# Reviewing a two-helix minibinder against a DUF2007 domain-containing protein

The target is a DUF2007 domain-containing protein from Chloroflexota; the sequence shown may be one domain of it.

Target sequence: MDELKWELLTEIQGRWEADIIKAMLASNGIDSELFQESVGALYPTSLDMLGRVQIFVPKEHTEIAKKLMKEYNESPE

Starting binder, 76 residues: DDKKKKAMLDFMKAVFESSKRVFNEIIELIEEAKKSNGGKAEELIKLAIEEIEKFEKTLRRASRIILKSLKEEENQ

Predicted structure:
Amino acid sequence: MDELKWELLTEIQGRWEADIIKAMLASNGIDSELFQESVGALYPTSLDMLGRVQIFVPKEHTEIAKKLMKEYNESPE
Amino acid sequence: DDKKKKAMLDFMKAVFESSKRVFNEIIELIEEAKKSNGGKAEELIKLAIEEIEKFEKTLRRASRIILKSLKEEENQ
């Protein structure tokens, strides 16, 4: 990851939700890169839901991406 | 207008493409629980239920964003 051009936006538990967030950002014209931790041998199968995922966005889009994440995280419950 | 509407539909499609992996992982937990005994089986079932609840919450968040975006287009 080129730290001069990319900034950490957030960390999400599980690849499937991270991919949904990536798709939300893409629908707003914002590129993102994902880095996923492996949970390895804790379970008999490798499960994407257990790995932590870091989401990076270009620095020029960070403020817009943060606003989108705030809206996404709002609980209408 | 039409481009924003298409972008939201593409987002909705991507949500359901990602959902295939959620369902597959939940099924894998259930299959592992079937092969397990006692407390291990119960632990795997609890994990599956927790993931189902997390998926429901995530889907509600995504749906809210899509509906809000479409409602804003309607008011213009």

Every statement about binding here is inferred from computed structures; nothing was measured.

1. The first mutant changes the starting design with A7Q and E25R on helix 1 and L47F on helix 2. It ranks worse, so the starting design remains the best design so far. In that design, binder Glu25 hydrogen-bonds to the backbone of target Asp48 and Met49, although its negative charge also sits close to that of Asp48. Arg25 gives up those hydrogen bonds and rests against target Ser46 and Met49 instead. Gln7 still touches target Ser27, and Phe47 still touches target Tyr43, so neither shows an obvious fault. Binder Leu29, which is unchanged, loses its contacts with target Leu47 and Met49. These contacts do not settle which substitution does the harm.

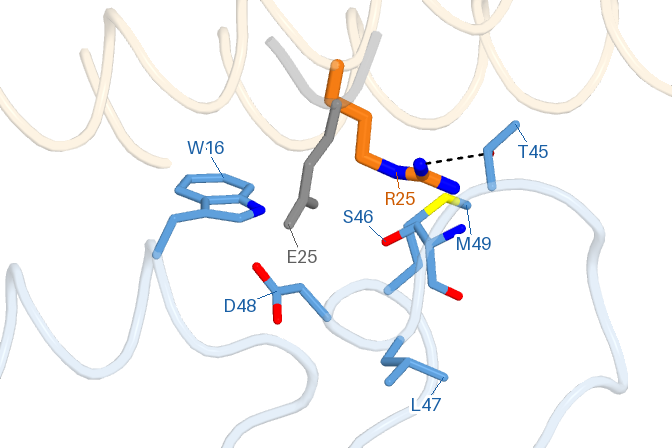
E25R on the binder, with the old side chain in gray, the new one in orange and target residues including Ser46, Asp48 and Met49 in blue. Throughout, dashed lines are the polar contacts of just the one model drawn; the text goes by what most predictions agree on, which may be fewer bonds.

2. This mutant carries E25L on helix 1, with K54N and R61Y on helix 2. Its predicted binding is far weaker, and the starting design is kept. Before the change, binder Lys54 forms a salt bridge with target Glu17, hydrogen-bonds to the backbone of Gln13 and lies against Trp16. Binder Arg61 touches target Tyr72 and Asn73. The model no longer places the mutant reliably on the target, so its new contacts cannot be read. One likely contributor is Asn54, which is shorter than lysine and has no charge to pair with Glu17. The three substitutions arrive together, however, so Leu25 and Tyr61 cannot be judged separately.

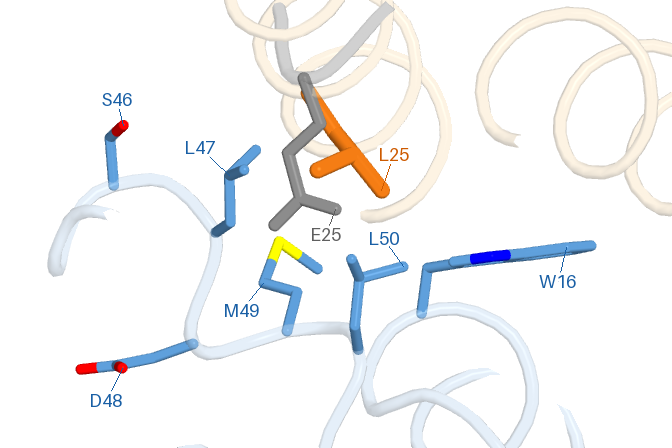
E25L on the binder, shown with target residues including Leu47, Asp48, Met49 and Leu50.

3. Here the substitutions are M8E on helix 1 and L47Q, R64N and K68R on helix 2. The mutant ranks worse, and the starting design stays in place. Binder Arg64 begins with hydrogen bonds to the backbone of target Glu71, Tyr72 and Glu74; Asn64 keeps only a contact with Ser75. Binder Lys68 begins with a salt bridge to target Glu71, whereas Arg68 is left with a marginal contact there. Gln47 has only slight contact with Tyr43 and Leu50, and position 8 has no steady contact either way. Binder Arg60 gains a salt bridge with target Glu77, which evidently does not compensate. The shorter, uncharged Asn64 probably cannot replace the reach of arginine.

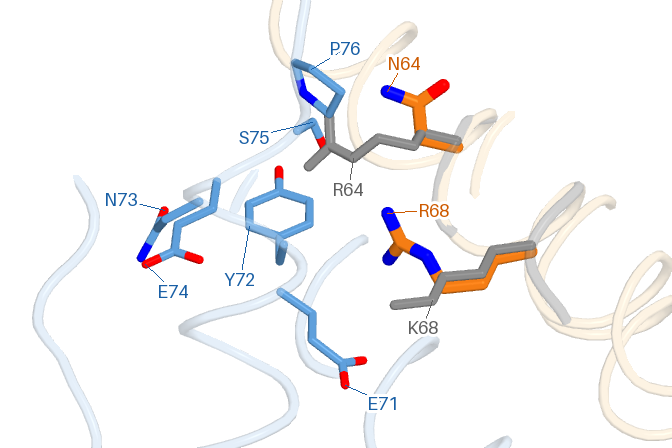
R64N and K68R on the binder, shown with target residues including Glu71, Tyr72, Glu74 and Ser75.

4. The next mutant combines D10N on helix 1 with E51L, K54R and S69Q on helix 2. It ranks better than the starting design and becomes the best design so far, so all four substitutions are carried forward. Binder Glu51 had hydrogen-bonded to target Trp16; Leu51 gives that up but still lies against Trp16 and Met49. Arg54 keeps the salt bridge with target Glu17 and the hydrogen bond to the Gln13 backbone, and adds one to the Met49 backbone. Gln69 makes slight contact with target Ser27 and Asn28, while position 10 touches nothing steadily. A plausible reason is that nonpolar leucine suits the surfaces of Trp16 and Met49 better than a charged acid, though the gain belongs to the set.

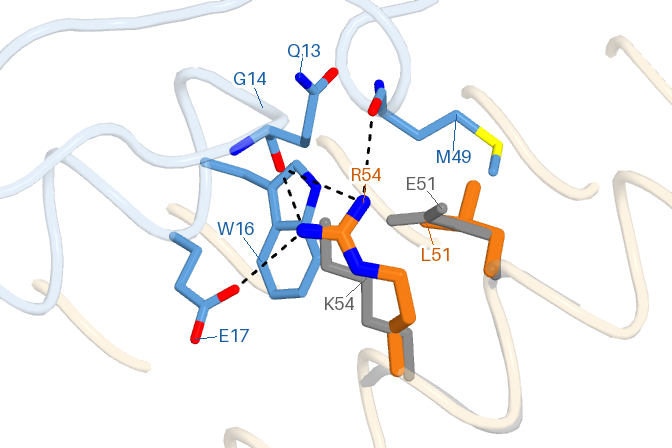
K54R and E51L on the binder, shown with target residues including Gln13, Trp16, Glu17 and Met49.

5. F11L on helix 1 is tested with R54N and R64E on helix 2. Predicted binding is far weaker, and the mutant is dropped. Binder Phe11 had lain against target Ala23, Met24 and Ser27, Arg54 had held Glu17 and the nearby backbone, and Arg64 had touched Ser75. Once again the model gives no dependable placement, so the replacements have no contacts to compare. Asn54 is the shared feature with mutant 2, and its missing positive charge is again a reasonable suspect. Leu11 and Glu64 may contribute too.

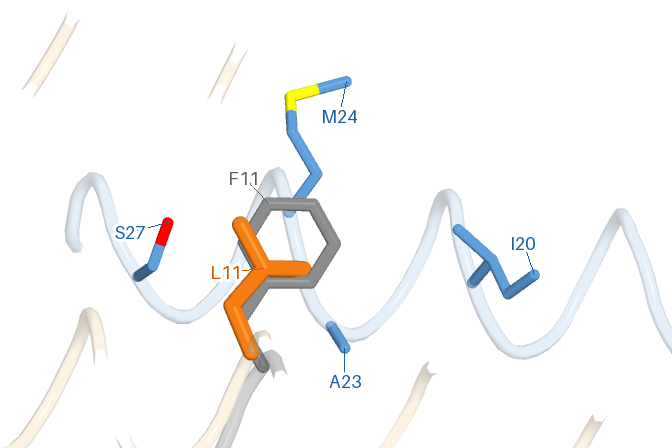
F11L on the binder, shown with target residues Ile20, Ala23, Met24 and Ser27.

6. This mutant has F11Y and V15I on helix 1 and E50A on helix 2. It ranks worse, leaving the best design so far unchanged. Tyr11 keeps its contacts with target Ala23 and Met24 but loses Ser27. Ile15 touches target Ile20 just as Val15 did, and Ala50 drops a slight contact with Met49. The visible changes are small. Tyrosine's added polar hydroxyl may be poorly suited to the mainly nonpolar patch around Ala23 and Met24, but the other two substitutions are not excluded.

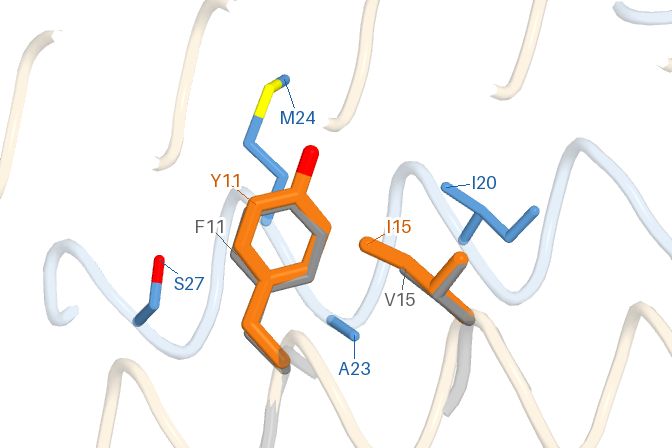
F11Y and V15I on the binder, shown with target residues Ile20, Ala23, Met24 and Ser27.

7. Three helix 2 substitutions are made together: R54H, R61I and I65Y. The outcome is weaker predicted binding, and none is kept. His54 retains contact with target Trp16 but loses the salt bridge with Glu17 and the hydrogen bonds to the Gln13 and Met49 backbone. Ile61 still touches target Tyr72, but the hydrogen bonds that Arg61 made to the backbone of Tyr72 and Asn73 are gone. Tyr65 keeps Met24 and Tyr72, loses Glu71 and gains a hydrogen bond to Asn28. The new bond probably cannot make up for the polar anchors lost at positions 54 and 61.

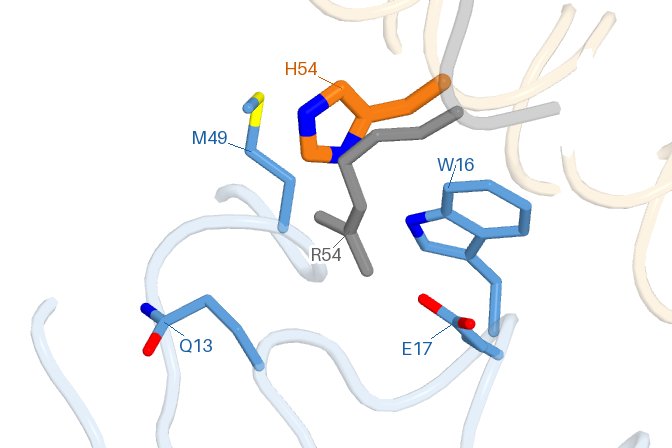
R54H on the binder, shown with target residues Gln13, Trp16, Glu17 and Met49.

8. The substitutions are S18A and E25I on helix 1 and K68R on helix 2. This mutant ranks better and replaces the best design so far, carrying all three forward. Ala18 loses serine's hydrogen bond to the Trp16 backbone but stays against target Trp16 and Ile20. Ile25 gives up glutamate's backbone hydrogen bonds and touches target Ser46, Met49 and Leu50. Arg68 keeps the salt bridge with target Glu71 and lies more closely against it. Nonpolar Ile25 may suit Met49 and Leu50, while also removing a negative charge from beside Asp48. K68R also appeared in mutant 3, which ranked worse, so its effect cannot be read from either set alone.

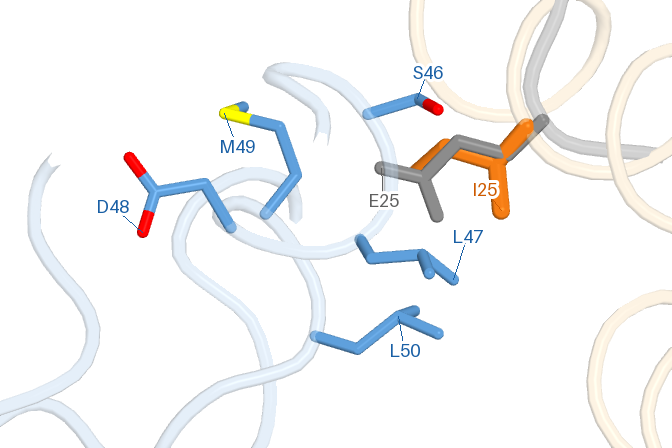
E25I on the binder, shown with target residues Ser46, Leu47, Asp48, Met49 and Leu50.

9. F11E and R21T on helix 1 are joined by R61Q and R68K on helix 2. Predicted binding is far weaker, so the mutant is set aside. Glu11 hydrogen-bonds to target Ser27 and still touches Met24, but loses Ala23. Thr21 loses arginine's salt bridge with target Asp19 and its contact with Met49, touching Trp16 instead. Gln61 keeps a hydrogen bond to the Tyr72 backbone but loses Asn73, while Lys68 preserves the contacts with Glu71. A charged Glu11 is probably a poor replacement for an aromatic ring beside Ala23 and Met24, though the size of the drop cannot be assigned to it alone.

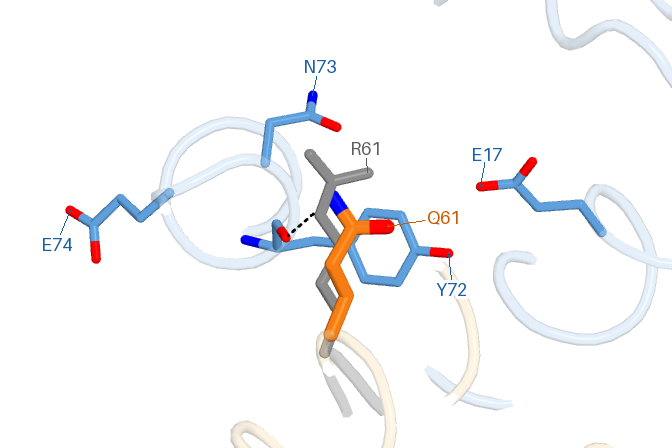
R61Q on the binder, shown with target residues Glu17, Tyr72, Asn73 and Glu74.

10. In this mutant, V15A and V22S alter helix 1, and F55S and R61L alter helix 2. It ranks far worse, and the best design so far is retained. Binder Val22 and Phe55 had both rested against target Trp16, Val15 had lightly touched Ile20, and Arg61 had hydrogen-bonded to the Tyr72 and Asn73 backbone. The complex is no longer modelled with confidence, which leaves the new contacts unknown. Replacing two nonpolar side chains near Trp16 with small polar serines is a likely weakness, but the four effects remain entangled.

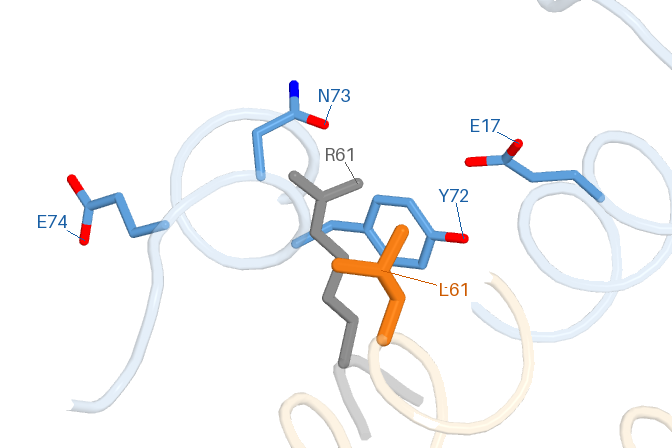
R61L on the binder, shown with target residues Glu17, Tyr72, Asn73 and Glu74.

11. A18Q and E28R on helix 1 are paired with L51D and I65H on helix 2. The mutant ranks worse, and the best design so far does not change. Gln18 keeps target Trp16 and Ile20 and also reaches Asp19; Arg28 preserves glutamate's hydrogen bond to Ser46. Asp51, by contrast, has only a faint contact with Trp16 and Leu50. His65 gains a hydrogen bond to target Ser27 and keeps Met24 and Tyr72, but loses Glu71. The clearest suspect is Asp51, since a short charged side chain fits poorly beside nonpolar Leu50 and the aromatic Trp16.

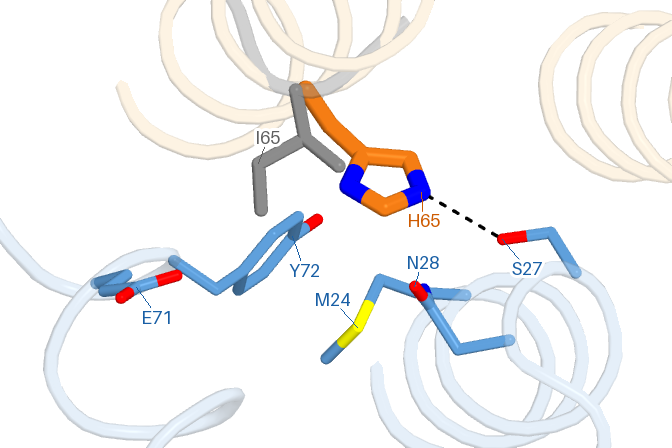
I65H on the binder, shown with target residues Met24, Ser27, Asn28, Glu71 and Tyr72.

12. M8I and E32M on helix 1 accompany T58A on helix 2. This mutant ranks better and becomes the best design so far, with all three substitutions retained. Position 8 has only slight contact with target Ser27 before and after. Met32 gains contact with target Leu47, where Glu32 had no steady partner. Ala58 loses threonine's hydrogen bond to Glu17 but stays against Trp16 and Glu17. Elsewhere, binder Lys4 gains a hydrogen bond to the Ser27 backbone. The new nonpolar match between Met32 and Leu47 may help, although the improvement cannot be divided among the three.

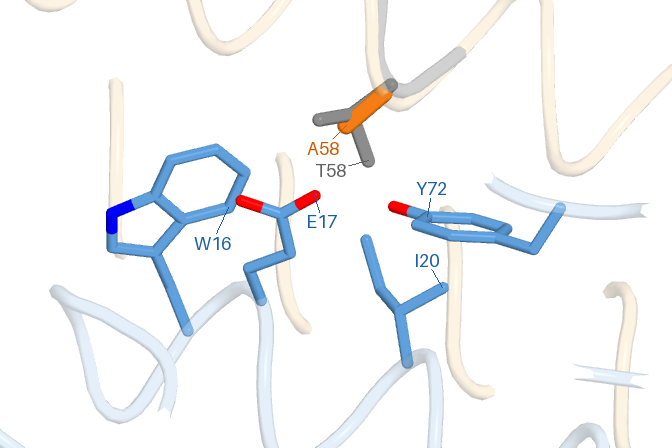
T58A on the binder, shown with target residues Trp16, Glu17, Ile20 and Tyr72.

13. All three substitutions, A58L, R61I and Q69H, lie on helix 2. Predicted binding is far weaker, and they are not carried forward. Leu58 actually touches more of the target than Ala58 did, adding Ile20 and Tyr72 to Trp16 and Glu17. Ile61 contacts Tyr72 and Pro76 but loses arginine's hydrogen bonds to the Tyr72 and Asn73 backbone. His69 loses the hydrogen bonds that Gln69 made to target Ser27 and Asn28. The extra nonpolar contact probably does not repay the lost polar ones, so a longer contact list is not by itself an improvement.

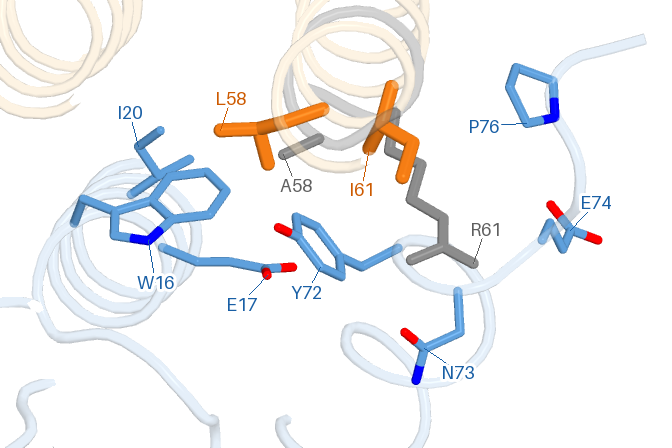
A58L and R61I on the binder, shown with target residues including Trp16, Glu17, Ile20, Tyr72 and Asn73.

14. F11R and A18G on helix 1 are combined with I65M on helix 2. The mutant ranks far worse and is not kept. Arg11 and Met65 touch the same target residues as the side chains they replace: Ala23, Met24 and Ser27 for position 11, and Met24, Glu71 and Tyr72 for position 65. Gly18 loses Ile20 and nearly all contact with Trp16. Contacts alone therefore explain little of the large drop. A charged arginine beside Ala23 and Met24 is a reasonable concern, but not a proven cause.

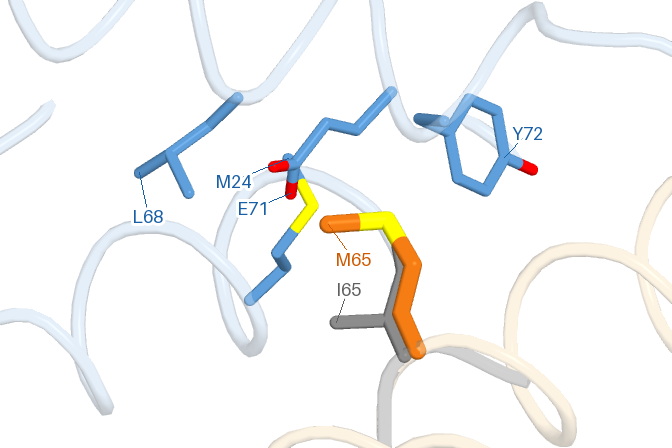
I65M on the binder, shown with target residues Met24, Leu68, Glu71 and Tyr72.

15. This mutant places K4L and A18K on helix 1 and R64W on helix 2. It ranks far worse than the best design so far, which is kept. Leu4 loses lysine's hydrogen bond to the Ser27 backbone. Lys18 gains a salt bridge with target Asp19 but loses contact with Trp16. Trp64 rests against Glu71, Ser75 and Pro76, yet gives up arginine's hydrogen bonds to the backbone of Glu71 and Glu74. Those lost hydrogen bonds likely matter more than the broad new contact, though the three changes are not separated.

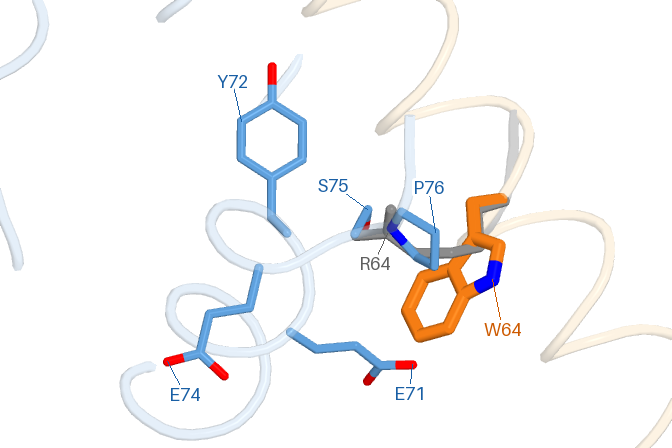
R64W on the binder, shown with target residues Glu71, Tyr72, Glu74, Ser75 and Pro76.

16. E28Y on helix 1 is tested with A58L, R61A and I65F on helix 2. Predicted binding is far weaker, and the best design so far stands. Tyr28 exchanges a hydrogen bond to target Ser46 for contacts with Pro44 and Leu47. Leu58 adds Ile20 to its contacts, as Ala61 keeps only Tyr72 and loses the backbone hydrogen bonds. Phe65 still touches Met24 but loses Glu71 and Tyr72. Alanine is probably too short to do the work of Arg61, while the other substitutions may add to the loss.

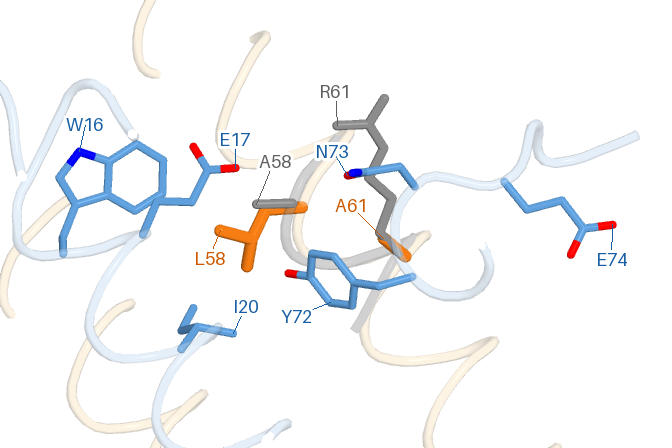
A58L and R61A on the binder, shown with target residues including Trp16, Glu17, Ile20, Tyr72 and Asn73.

The overall best is the design from mutant 12, which ranks far better than the starting design in prediction. It combines D10N, E51L, K54R, S69Q, S18A, E25I, K68R, M8I, E32M and T58A.

Final binder: DDKKKKAILNFMKAVFEASKRVFNIIIELIEMAKKSNGGKAEELIKLAIELIERFEKALRRASRIILRQLKEEENQ

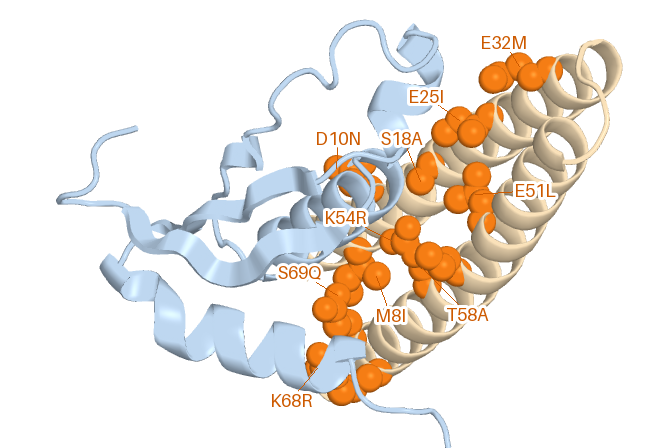
The whole final complex, with the target in pale blue, the binder in pale orange and the side chains that differ from the start as orange spheres.

**What this target wants from a binder**

The predictions favor nonpolar side chains on helix 1 facing the target's helices. Phe11 serves the patch of Ala23, Met24 and Ser27; leucine, tyrosine, glutamate and arginine there all occur in mutants that rank worse. Val22 on helix 1 and Phe55 on helix 2 lie against Trp16, and their only tested replacements, both serine, fail together. Small Ala18 is favored beside Trp16 and Ile20 over glutamine, glycine or lysine.

Near Leu47, Met49 and Leu50, Ile25, Met32 and Leu51 belong to improved sets. Leu25 appears only in a poor set with other changes, so the preference for isoleucine over leucine is unproven. Acid at position 51 looks unhelpful.

Helix 2 also needs polar anchors. Arginine is favored at 54, for Glu17 and the Gln13 backbone; at 61, for the Tyr72 and Asn73 backbone; and at 64, for the Glu71 and Glu74 backbone. No tested replacement at 61 or 64 ranks better. A positive charge at 68 suits Glu71, but lysine and arginine are not clearly separated. Ile65 outlasts tyrosine, histidine, methionine and phenylalanine, always in mixed sets. Ala58 is favored over larger leucine, and Gln69 over histidine.

What to avoid, on these predictions, is charge beside Ala23 and Met24, short or uncharged side chains at 54, and trading the arginines' backbone hydrogen bonds for extra nonpolar contact. Because every mutant combines several substitutions, these are preferences to test one at a time, not settled rules.